# Reshaping an antibody interface on a TUDOR domain protein

An arginine sits in a loop of the target, a hypervirulence associated protein with a TUDOR domain, facing the third complementarity-determining region (CDR) of both chains of an antibody Fv. Around it, strands and loops offer further charged side chains and exposed backbone. Nothing here was measured: every structure and outcome comes from a structure prediction model.

Target: MTDGEKSLKKGDKVTWRSHGEDVHGTVQQKITKRTEAAGRTVAASPDDPQYRVKSDKSGRDAVHKPGALRHD

Starting Fv: VH: EVKLDETGGGLVQPGRPMKLSCVASGFTFSKQLMNWVRQSPEKGLEWVAQITTEIDDYETYYSDSVKGRFTISRDDSKSSVYLQMNNLRAEDMGIYYCTSDGLNDEYWGQGTLVTVSA VL: DVVMTQTPLSLPVSLGDQASISCRSSQSLLDDLGITFLHWYLQKPGQSPKLLIYKVSNRFSGVPDRFSGSGSGTDFTLKISRVEAEDLGVYFCSQLLELPITFGGGTKLEIK

The predicted pose of the binder on its target:
Amino acid sequence: MTDGEKSLKKGDKVTWRSHGEDVHGTVQQKITKRTEAAGRTVAASPDDPQYRVKSDKSGRDAVHKPGALRHD
Amino acid sequence: EVKLDETGGGLVQPGRPMKLSCVASGFTFSKQLMNWVRQSPEKGLEWVAQITTEIDDYETYYSDSVKGRFTISRDDSKSSVYLQMNNLRAEDMGIYYCTSDGLNDEYWGQGTLVTVSA
Amino acid sequence: DVVMTQTPLSLPVSLGDQASISCRSSQSLLDDLGITFLHWYLQKPGQSPKLLIYKVSNRFSGVPDRFSGSGSGTDFTLKISRVEAEDLGVYFCSQLLELPITFGGGTKLEIK
């Protein structure tokens, strides 16, 4: 049922890498279909979900696969 | 000015392979999803395959009719997308287009004809 | 798979007429962020399809304002307010929300 990490949900605190730095933020949404977010097309599916996350500091959105997100 | 230029089509016998190429210019190729779409009189427009970009780990997707036989790939340094077609069948016949898929745009090449005949 | 149903199959018109083409999807094309992934294309004789309208109602660059798209959910319409000779060809709708990407069967706009 779960991927290689515990399931992420809206409100979870996470950390990811951006431009060589750790960014701290909050999960906004699980994405399981094609959409557009963070300035790009997000090629997600039910088998390959991604997560929209928001930087706590900048407020900017990013979209990452679960393996790129570390739960805080 | 955007250009997508497909090559590699032609006449091929059933069961044989063929490789299509598409060279792109006029947009940031590495940032766009690329598709192959084919057109035949019998089935109309039919999506064949998609390849994503670096941020999505270059994942590939295929229609059920071509899974296991066709392979899409890309080379961002050459602004090119490819379709390796193995074990071609009569139902694979048609004009093959490469397409780019952006936020507010989508471009189609002129197409390359694939004829499958004994 | 999302089935796209286009009507009519053939649309004979006189130059200057208004034309209207319908496209219906078997399920909603609205994504989780409020974007509806329905595009329209025109394939002129001897040419490849070219993007005409994206995301229901946005005219692609260079497309005249006599073309308009509308609709929501599963029902979509393309209108041409005054048909010109350059508008003749086959019109397709497509959904890009889910793989496989699927297309309507086409509507041939032709002079009666």
């Amino acid at each position: 049922m779960t991927d290689g990490e515990k399931s992420l949900k809206k409100g979870d605190k996470v950390t990811w890498r951006s431009h060589g730095e750790d960014v701290h933020g909050t999960v906004q949404q699980k994405i399981t279909k094609r959409t557009e977010a963070a300035g790009r097309t997000v090629a997600a599916s039910p088998d390959d979900p991604q997560y929209r996350v928001k930087s706590d500091k900048s407020g900017r959105d990013a979209v990452h696969k679960p393996g790129a997100l570390r739960h805080d | 000015e955007v250009k997508l230029d497909e090559t590699g089509g032609g006449l091929v016998q059933p069961g044989r392979p063929m490789k299509l190429s598409c060279v792109a210019s006029g947009f940031t190729f590495s940032k766009q999803l690329m598709n192959w779409v084919r057109q035949s009189p019998e089935k109309g427009l039919e999506w064949v395959a998609q390849i994503t970009t670096e941020i999505d780990d270059y994942e590939t997707y295929y229609s059920d009719s071509v899974k296991g036989r066709f392979t899409i790939s890309r080379d961002d340094s050459k602004s090119s997308v490819y379709l390796q077609m193995n074990n071609l069948r009569a139902e694979d016949m048609g004009i093959y287009y490469c397409t780019s898929d952006g936020l507010n745009d989508e471009y189609w090449g002129q197409g390359t004809l694939v004829t499958v005949s004994a | 798979d999302v089935v796209m149903t286009q009507t009519p199959l053939s649309l004979p018109v006189s130059l200057g007429d208004q034309a209207s083409i319908s496209c219906r999807s078997s399920q909603s094309l609205l994504d989780d962020l409020g974007i509806t992934f329905l595009h329209w294309y025109l394939q002129k004789p001897g040419q490849s399809p070219k993007l005409l309208i994206y995301k229901v109602s946005n005219r692609f660059s260079g497309v005249p304002d006599r073309f308009s798209g509308s609709g929501s959910g599963t029902d979509f319409t393309l209108k041409i307010s005054r048909v010109e000779a350059e508008d003749l060809g086959v019109y397709f709708c497509s959904q890009l929300l889910e793989l496989p990407i699927t297309f309507g069967g086409g509507t041939k706009l032709e002079i009666k």

Numbering is sequential along each chain. Antibody residues are marked heavy or light, and all others belong to the target. Each variant is built on and compared with the current lead, initially the starting Fv.

## 1. Light 96 and 98

This variant changes light L to M at position 96 and E to I at position 98, both in CDR-L3. Light L96 packs against R34, the loop arginine, and light E98 forms a salt bridge with K33.

The modelled interaction is essentially unchanged, so the lead stays. Methionine still packs against R34, while isoleucine finds no steady partner, suggesting that the K33 salt bridge is dispensable.

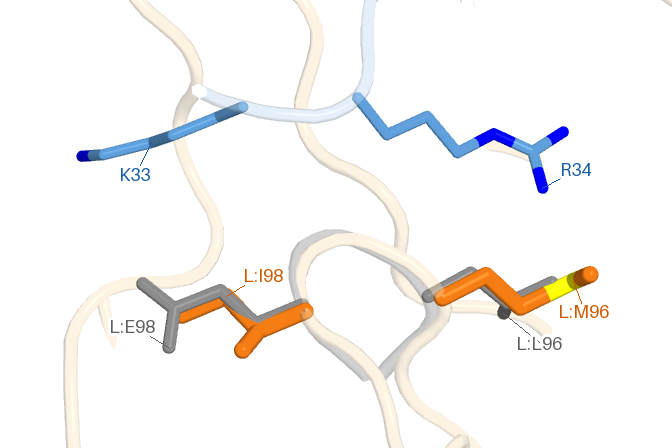
Light L to M at 96 and E to I at 98 beside K33 and R34, with old side chains gray, new ones orange and target residues blue. In every panel, a dashed line is a polar contact in that particular model; a bond that most other predictions lack is treated as absent in the text.

## 2. Heavy 56 and light 98

Acids become amides: heavy D to N at position 56 and light E to Q at position 98. Heavy D56, in CDR-H2, forms a salt bridge with R40 and hydrogen bonds to Q50 and, through its backbone, K65. Light E98 pairs with K33.

The pair is predicted to destabilize the complex severely and is dropped. The model cannot place the antibody reliably, leaving no contacts to explain the result.

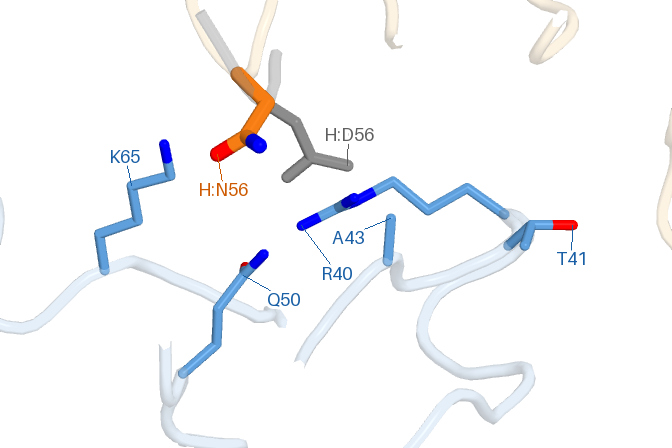
Heavy D to N at 56, overlaid on the earlier pose, near R40, Q50 and K65.

## 3. Heavy 33 and 57, light 33

The substitutions are heavy L to V at position 33, heavy D to E at position 57 and light L to Y at position 33. Heavy L33 (CDR-H1) rests on T41, heavy D57 (CDR-H2) pairs with K65, and light L33 (CDR-L1) lies against Q29 and T35.

This variant underperforms badly in silico and is discarded. Its binding geometry is uncertain, and no single substitution can be blamed.

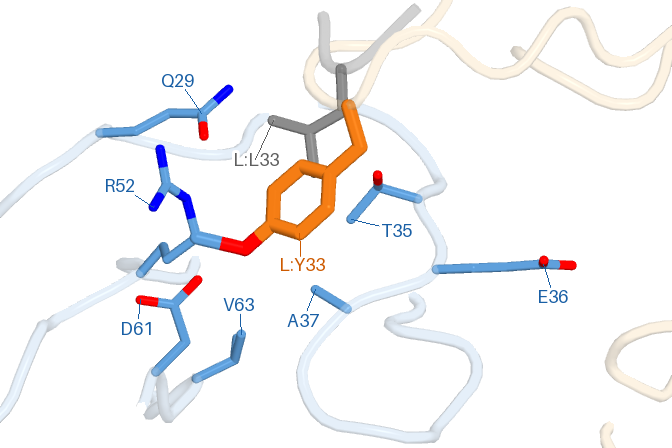
Light L to Y at 33 near Q29, T35 and E36.

## 4. Heavy 59

In CDR-H2, heavy E to D at position 59 shortens an acid that forms a salt bridge with K65 but also lies close to D48.

The modelled interaction gets stronger, and this becomes the current lead. Aspartate keeps the bridge without crowding D48, so the shorter side chain probably relieves repulsion between like charges.

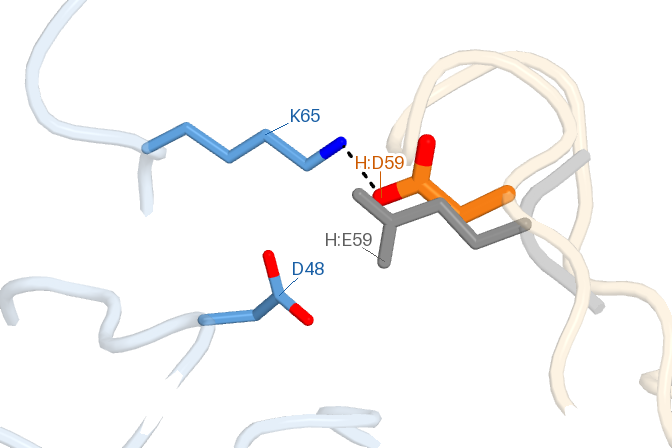
Heavy E to D at 59 with D48 and K65.

## 5. Heavy 55

Heavy I to P at position 55 replaces a CDR-H2 side chain that packs against R40.

In silico the variant is level with the lead and is not adopted. Proline also packs against R40, so either nonpolar shape seems adequate. New hydrogen bonds, from heavy D56 to the A43 backbone and from the light D32 backbone to Q29, bring no clear gain.

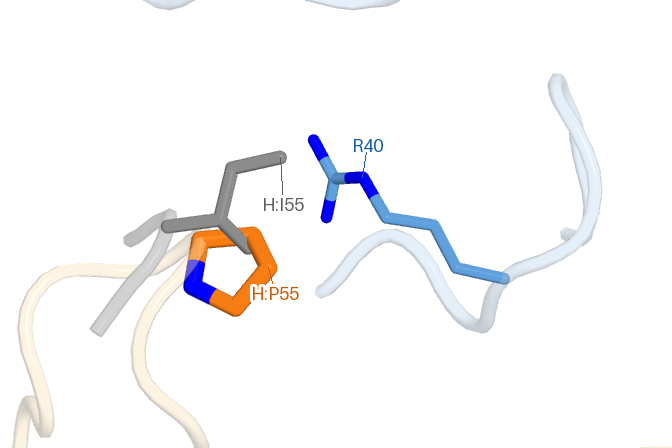
Heavy I to P at 55 beside R40.

## 6. Light 31 and 97

Light D to S at position 31 accompanies light L to V at position 97. Light D31 (CDR-L1) packs against and hydrogen bonds to T35, and light L97 (CDR-L3) leans on K33.

Together they are predicted to stabilize the complex, and both are carried forward. Serine bonds to the R34 backbone, while valine keeps the K33 packing and adds a backbone-to-backbone bond with R34. Light L30 now bonds to K33 through its own backbone, and light D32 to the T32 and K33 backbone. The smaller side chains may let the loops settle closer, though their separate contributions are unknown.

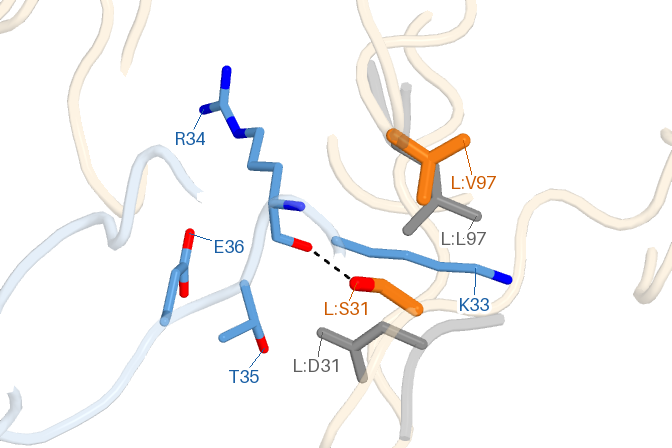
Light D to S at 31 and L to V at 97 along K33 to E36.

## 7. Light 32

Light D to N at position 32 neutralizes a CDR-L1 residue that packs against I31 and K33 and bonds to the T32 and K33 backbone.

Predicted stability hardly moves, and aspartate stays. Asparagine keeps those bonds and the I31 packing, and its backbone bonds to Q29. Hydrogen bonding seems to matter more here than charge.

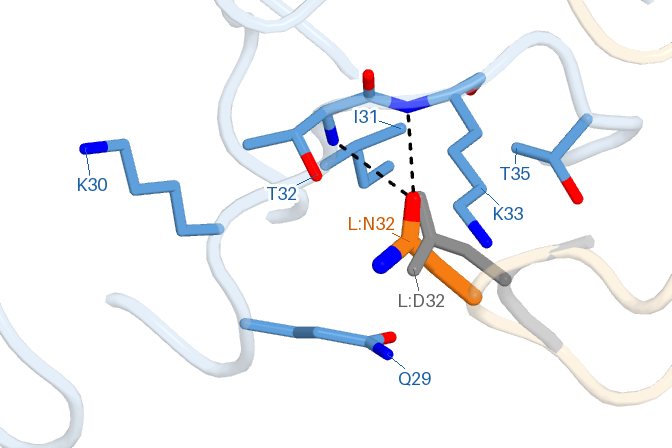
Light D to N at 32 near I31, T32 and K33.

## 8. Heavy 103, light 31 and 37

This variant combines heavy L to K at position 103, light S to W at position 31 and light F to S at position 37. Heavy L103 (CDR-H3) packs against E36 and R40, light S31 bonds to the R34 backbone, and light F37 (CDR-L1) covers R34, T35 and E36.

The modelled interaction gets much weaker, so the lead stands. Lysine retains only E36, tryptophan rests on K33, and serine scarcely reaches R34. Light E98 regains its K33 salt bridge, but light L30 and D32 lose their hydrogen bonds. Lost packing and a displaced CDR-L1 could both contribute.

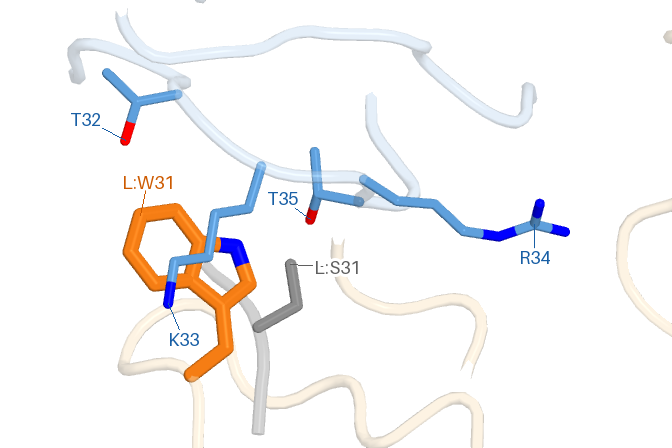
Light S to W at 31 beside T32 to T35.

## 9. Heavy 101 and light 97

Side chains lengthen with heavy D to E at position 101 and light V to L at position 97. Heavy D101 (CDR-H3) forms a salt bridge with R34, and light V97 touches K33 and bonds to the R34 backbone.

The variant underperforms by a wide margin in silico and is set aside. The salt bridge and K33 packing survive, but light positions 30, 31 and 97 lose their hydrogen bonds. New contacts, including a light L96 backbone bond to R34, do not compensate. Extra length in either place may disturb the fit around R34.

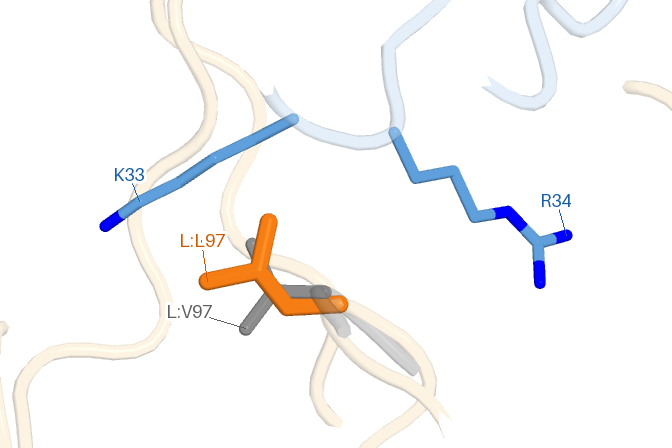
Light V to L at 97 with K33 and R34.

## 10. Heavy 56, light 31 and 33

Here heavy D to N at position 56 joins light S to G at position 31 and light L to E at position 33. The old residues respectively engage R40, Q50 and K65; the R34 backbone; and Q29 and T35.

A large destabilization is predicted, and none is kept. Asparagine holds the same partners, with a hydrogen bond replacing the R40 salt bridge. Glycine only grazes R34, glutamate trades packing for a bond to Q29, and light L30 releases K33. A loosened CDR-L1 is one plausible cause.

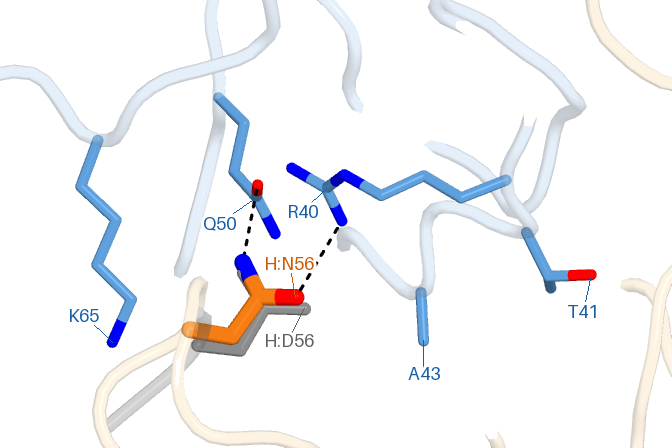
Heavy D to N at 56 near R40, Q50 and K65.

## 11. Light 33

Light L to I at position 33 moves the branch point of the side chain lying against Q29 and T35.

The modelled interaction gets weaker, and leucine remains. Isoleucine packs against E36 instead. Although light E98 pairs with K33 again, light L30, S31 and D32 lose their bonds to K33, R34 and T32, respectively. Branching nearer the backbone probably shifts CDR-L1.

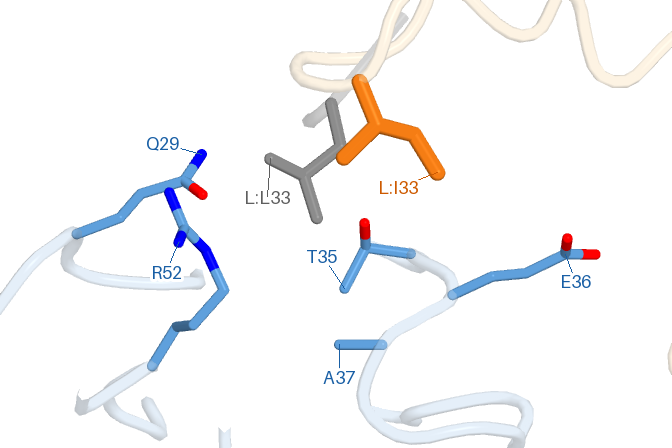
Light L to I at 33 near Q29, T35 and E36.

## 12. Heavy 54, light 32 and 34

The substitutions are heavy E to P at position 54, light D to Q at position 32 and light G to D at position 34. Only light D32 steadily touches the target, along I31 to K33.

This combination outperforms the current lead in silico and replaces it. Glutamine packs against I31, bonds to the K30, T32 and K33 backbone, and reaches T35 through its own backbone. Meanwhile light L30 and V97 release K33, and light L33 leaves Q29. Glutamine's reach may explain the gain, but heavy P54 (CDR-H2) and light D34 (CDR-L1), still without steady contacts, could help by shaping their loops.

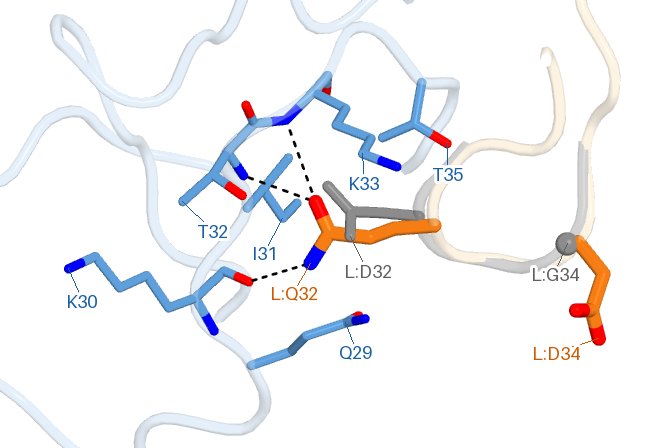
Light D to Q at 32 and G to D at 34 near K30 to K33 and T35.

## 13. Light 32

Light Q to L at position 32 exchanges the amide that bonds to the K30, T32 and K33 backbone for a hydrocarbon.

The substitution is predicted to destabilize the complex, so glutamine stays. Leucine preserves the I31 packing and the backbone bond to T35, which points to the missing side-chain hydrogen bonds as the cause.

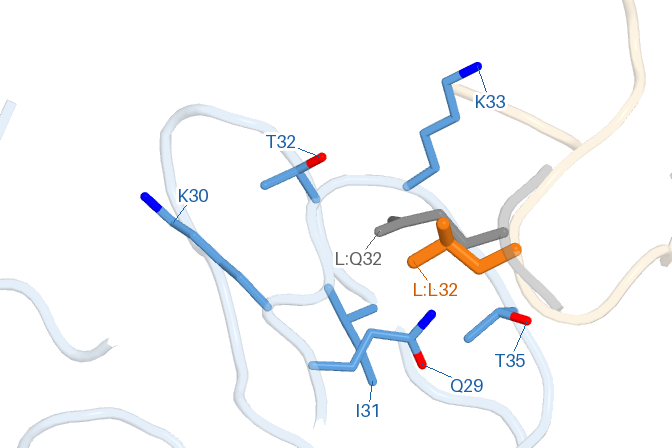
Light Q to L at 32 beside K30 to K33.

## 14. Heavy 56 and 57

Heavy D to L at position 56 comes with heavy D to R at position 57. These acids form salt bridges with R40 and K65, respectively.

In silico the variant underperforms sharply and goes no further. Both new residues only brush the target, although light V97 regains K33. Arginine may repel K65, and leucine may fit poorly among polar neighbors.

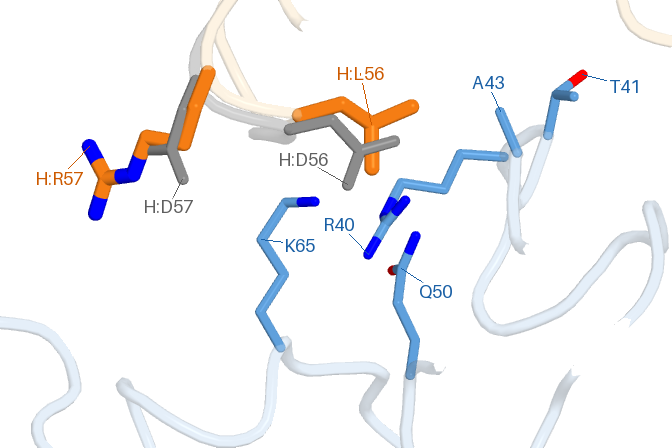
Heavy D to L at 56 and D to R at 57 near R40, Q50 and K65.

## 15. Light 33 and 37

Light L to N at position 33 is paired with light F to Y at position 37. Light L33 now only skims the target, while light F37 covers R34 to E36.

The modelled interaction gets weaker, leaving the lead in place. Asparagine packs against and bonds to T35, and tyrosine bonds to E36 but stops packing on T35. The added hydrogen bonds may not repay the cost of shedding water from these polar groups.

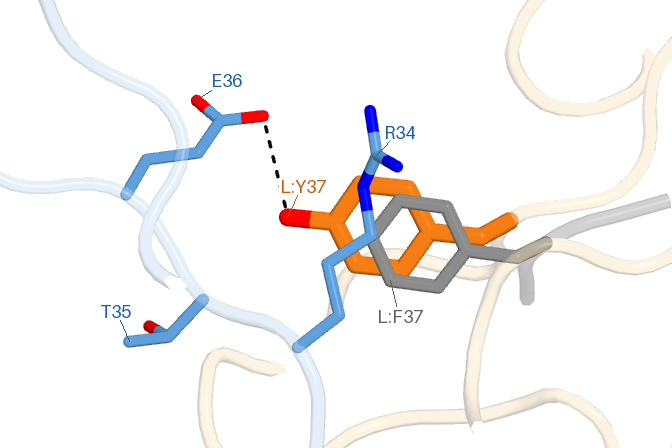
Light F to Y at 37 with R34, T35 and E36.

## 16. Heavy 30

Heavy S to G at position 30 trims a CDR-H1 residue with no steady target contact.

The prediction shows no real change, and serine is retained. Glycine makes no steady contact either, as expected away from the interface.

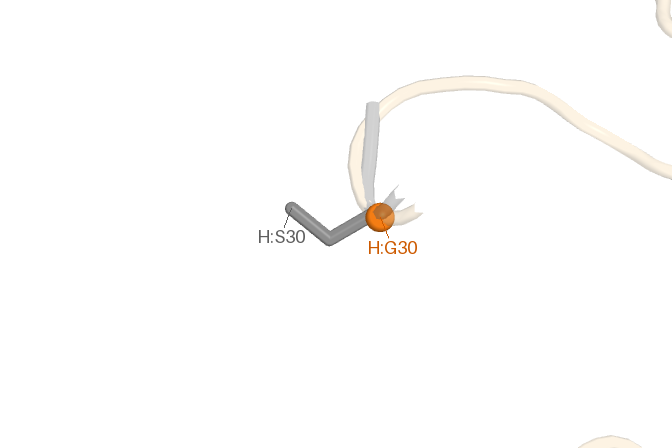
Heavy S to G at 30, with no target residue close enough to draw.

## 17. Heavy 56

Heavy D to A at position 56 removes the carboxylate that engages R40 and Q50.

The variant performs much like the lead in silico and is not adopted. Alanine keeps only the backbone bond to K65, and light V97 touches K33 again. The carboxylate thus appears dispensable here, so its loss alone is a poor explanation for variants 2, 10 and 14.

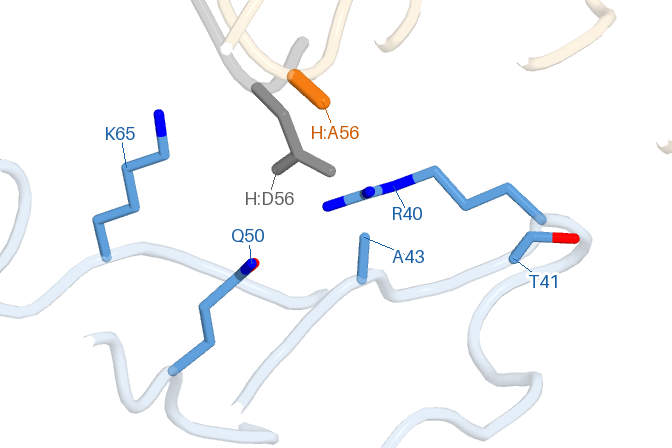
Heavy D to A at 56 near R40, Q50 and K65.

## What the target favors

Variant 12 is the best design, with a confidently modelled interface and a far stronger predicted interaction than the starting Fv. It carries heavy P54 and D59 and light S31, Q32, D34 and V97.

Final Fv: VH: EVKLDETGGGLVQPGRPMKLSCVASGFTFSKQLMNWVRQSPEKGLEWVAQITTPIDDYDTYYSDSVKGRFTISRDDSKSSVYLQMNNLRAEDMGIYYCTSDGLNDEYWGQGTLVTVSA VL: DVVMTQTPLSLPVSLGDQASISCRSSQSLLSQLDITFLHWYLQKPGQSPKLLIYKVSNRFSGVPDRFSGSGSGTDFTLKISRVEAEDLGVYFCSQLVELPITFGGGTKLEIK

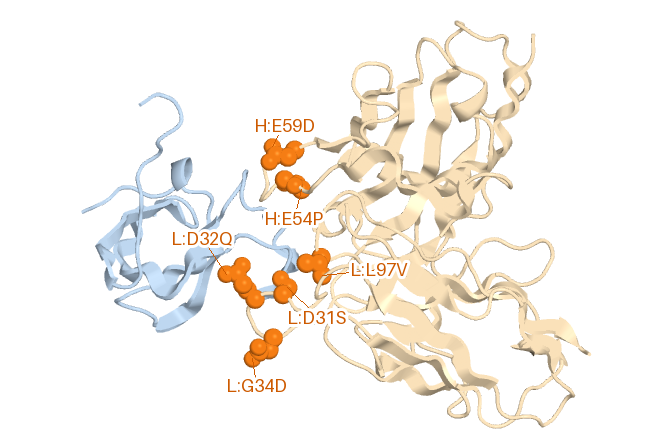
The final complex, with the target pale blue, the antibody pale orange and substituted side chains as orange spheres.

The predictions favor polar side chains against the target backbone from K30 to R34: glutamine at light 32 and a small serine at light 31, accompanied by valine at light 97. They also favor a short acid at heavy 59, reaching K65 while avoiding D48.

Aspartates at heavy 57 and 101 pair with K65 and R34, while light F37 and heavy L103 supply nonpolar packing from R34 to E36 and on R40. These are worth keeping, though each was changed only alongside other substitutions. Heavy 55 accepts proline, heavy 56 accepts alanine, and light E98 seems optional.

The models argue against leucine at light 32, isoleucine at light 33 and, less certainly, bulk at light 31 or positive charge facing K65. Above all, they disfavor pulling CDR-L1 off the target backbone, even when a salt bridge appears in exchange.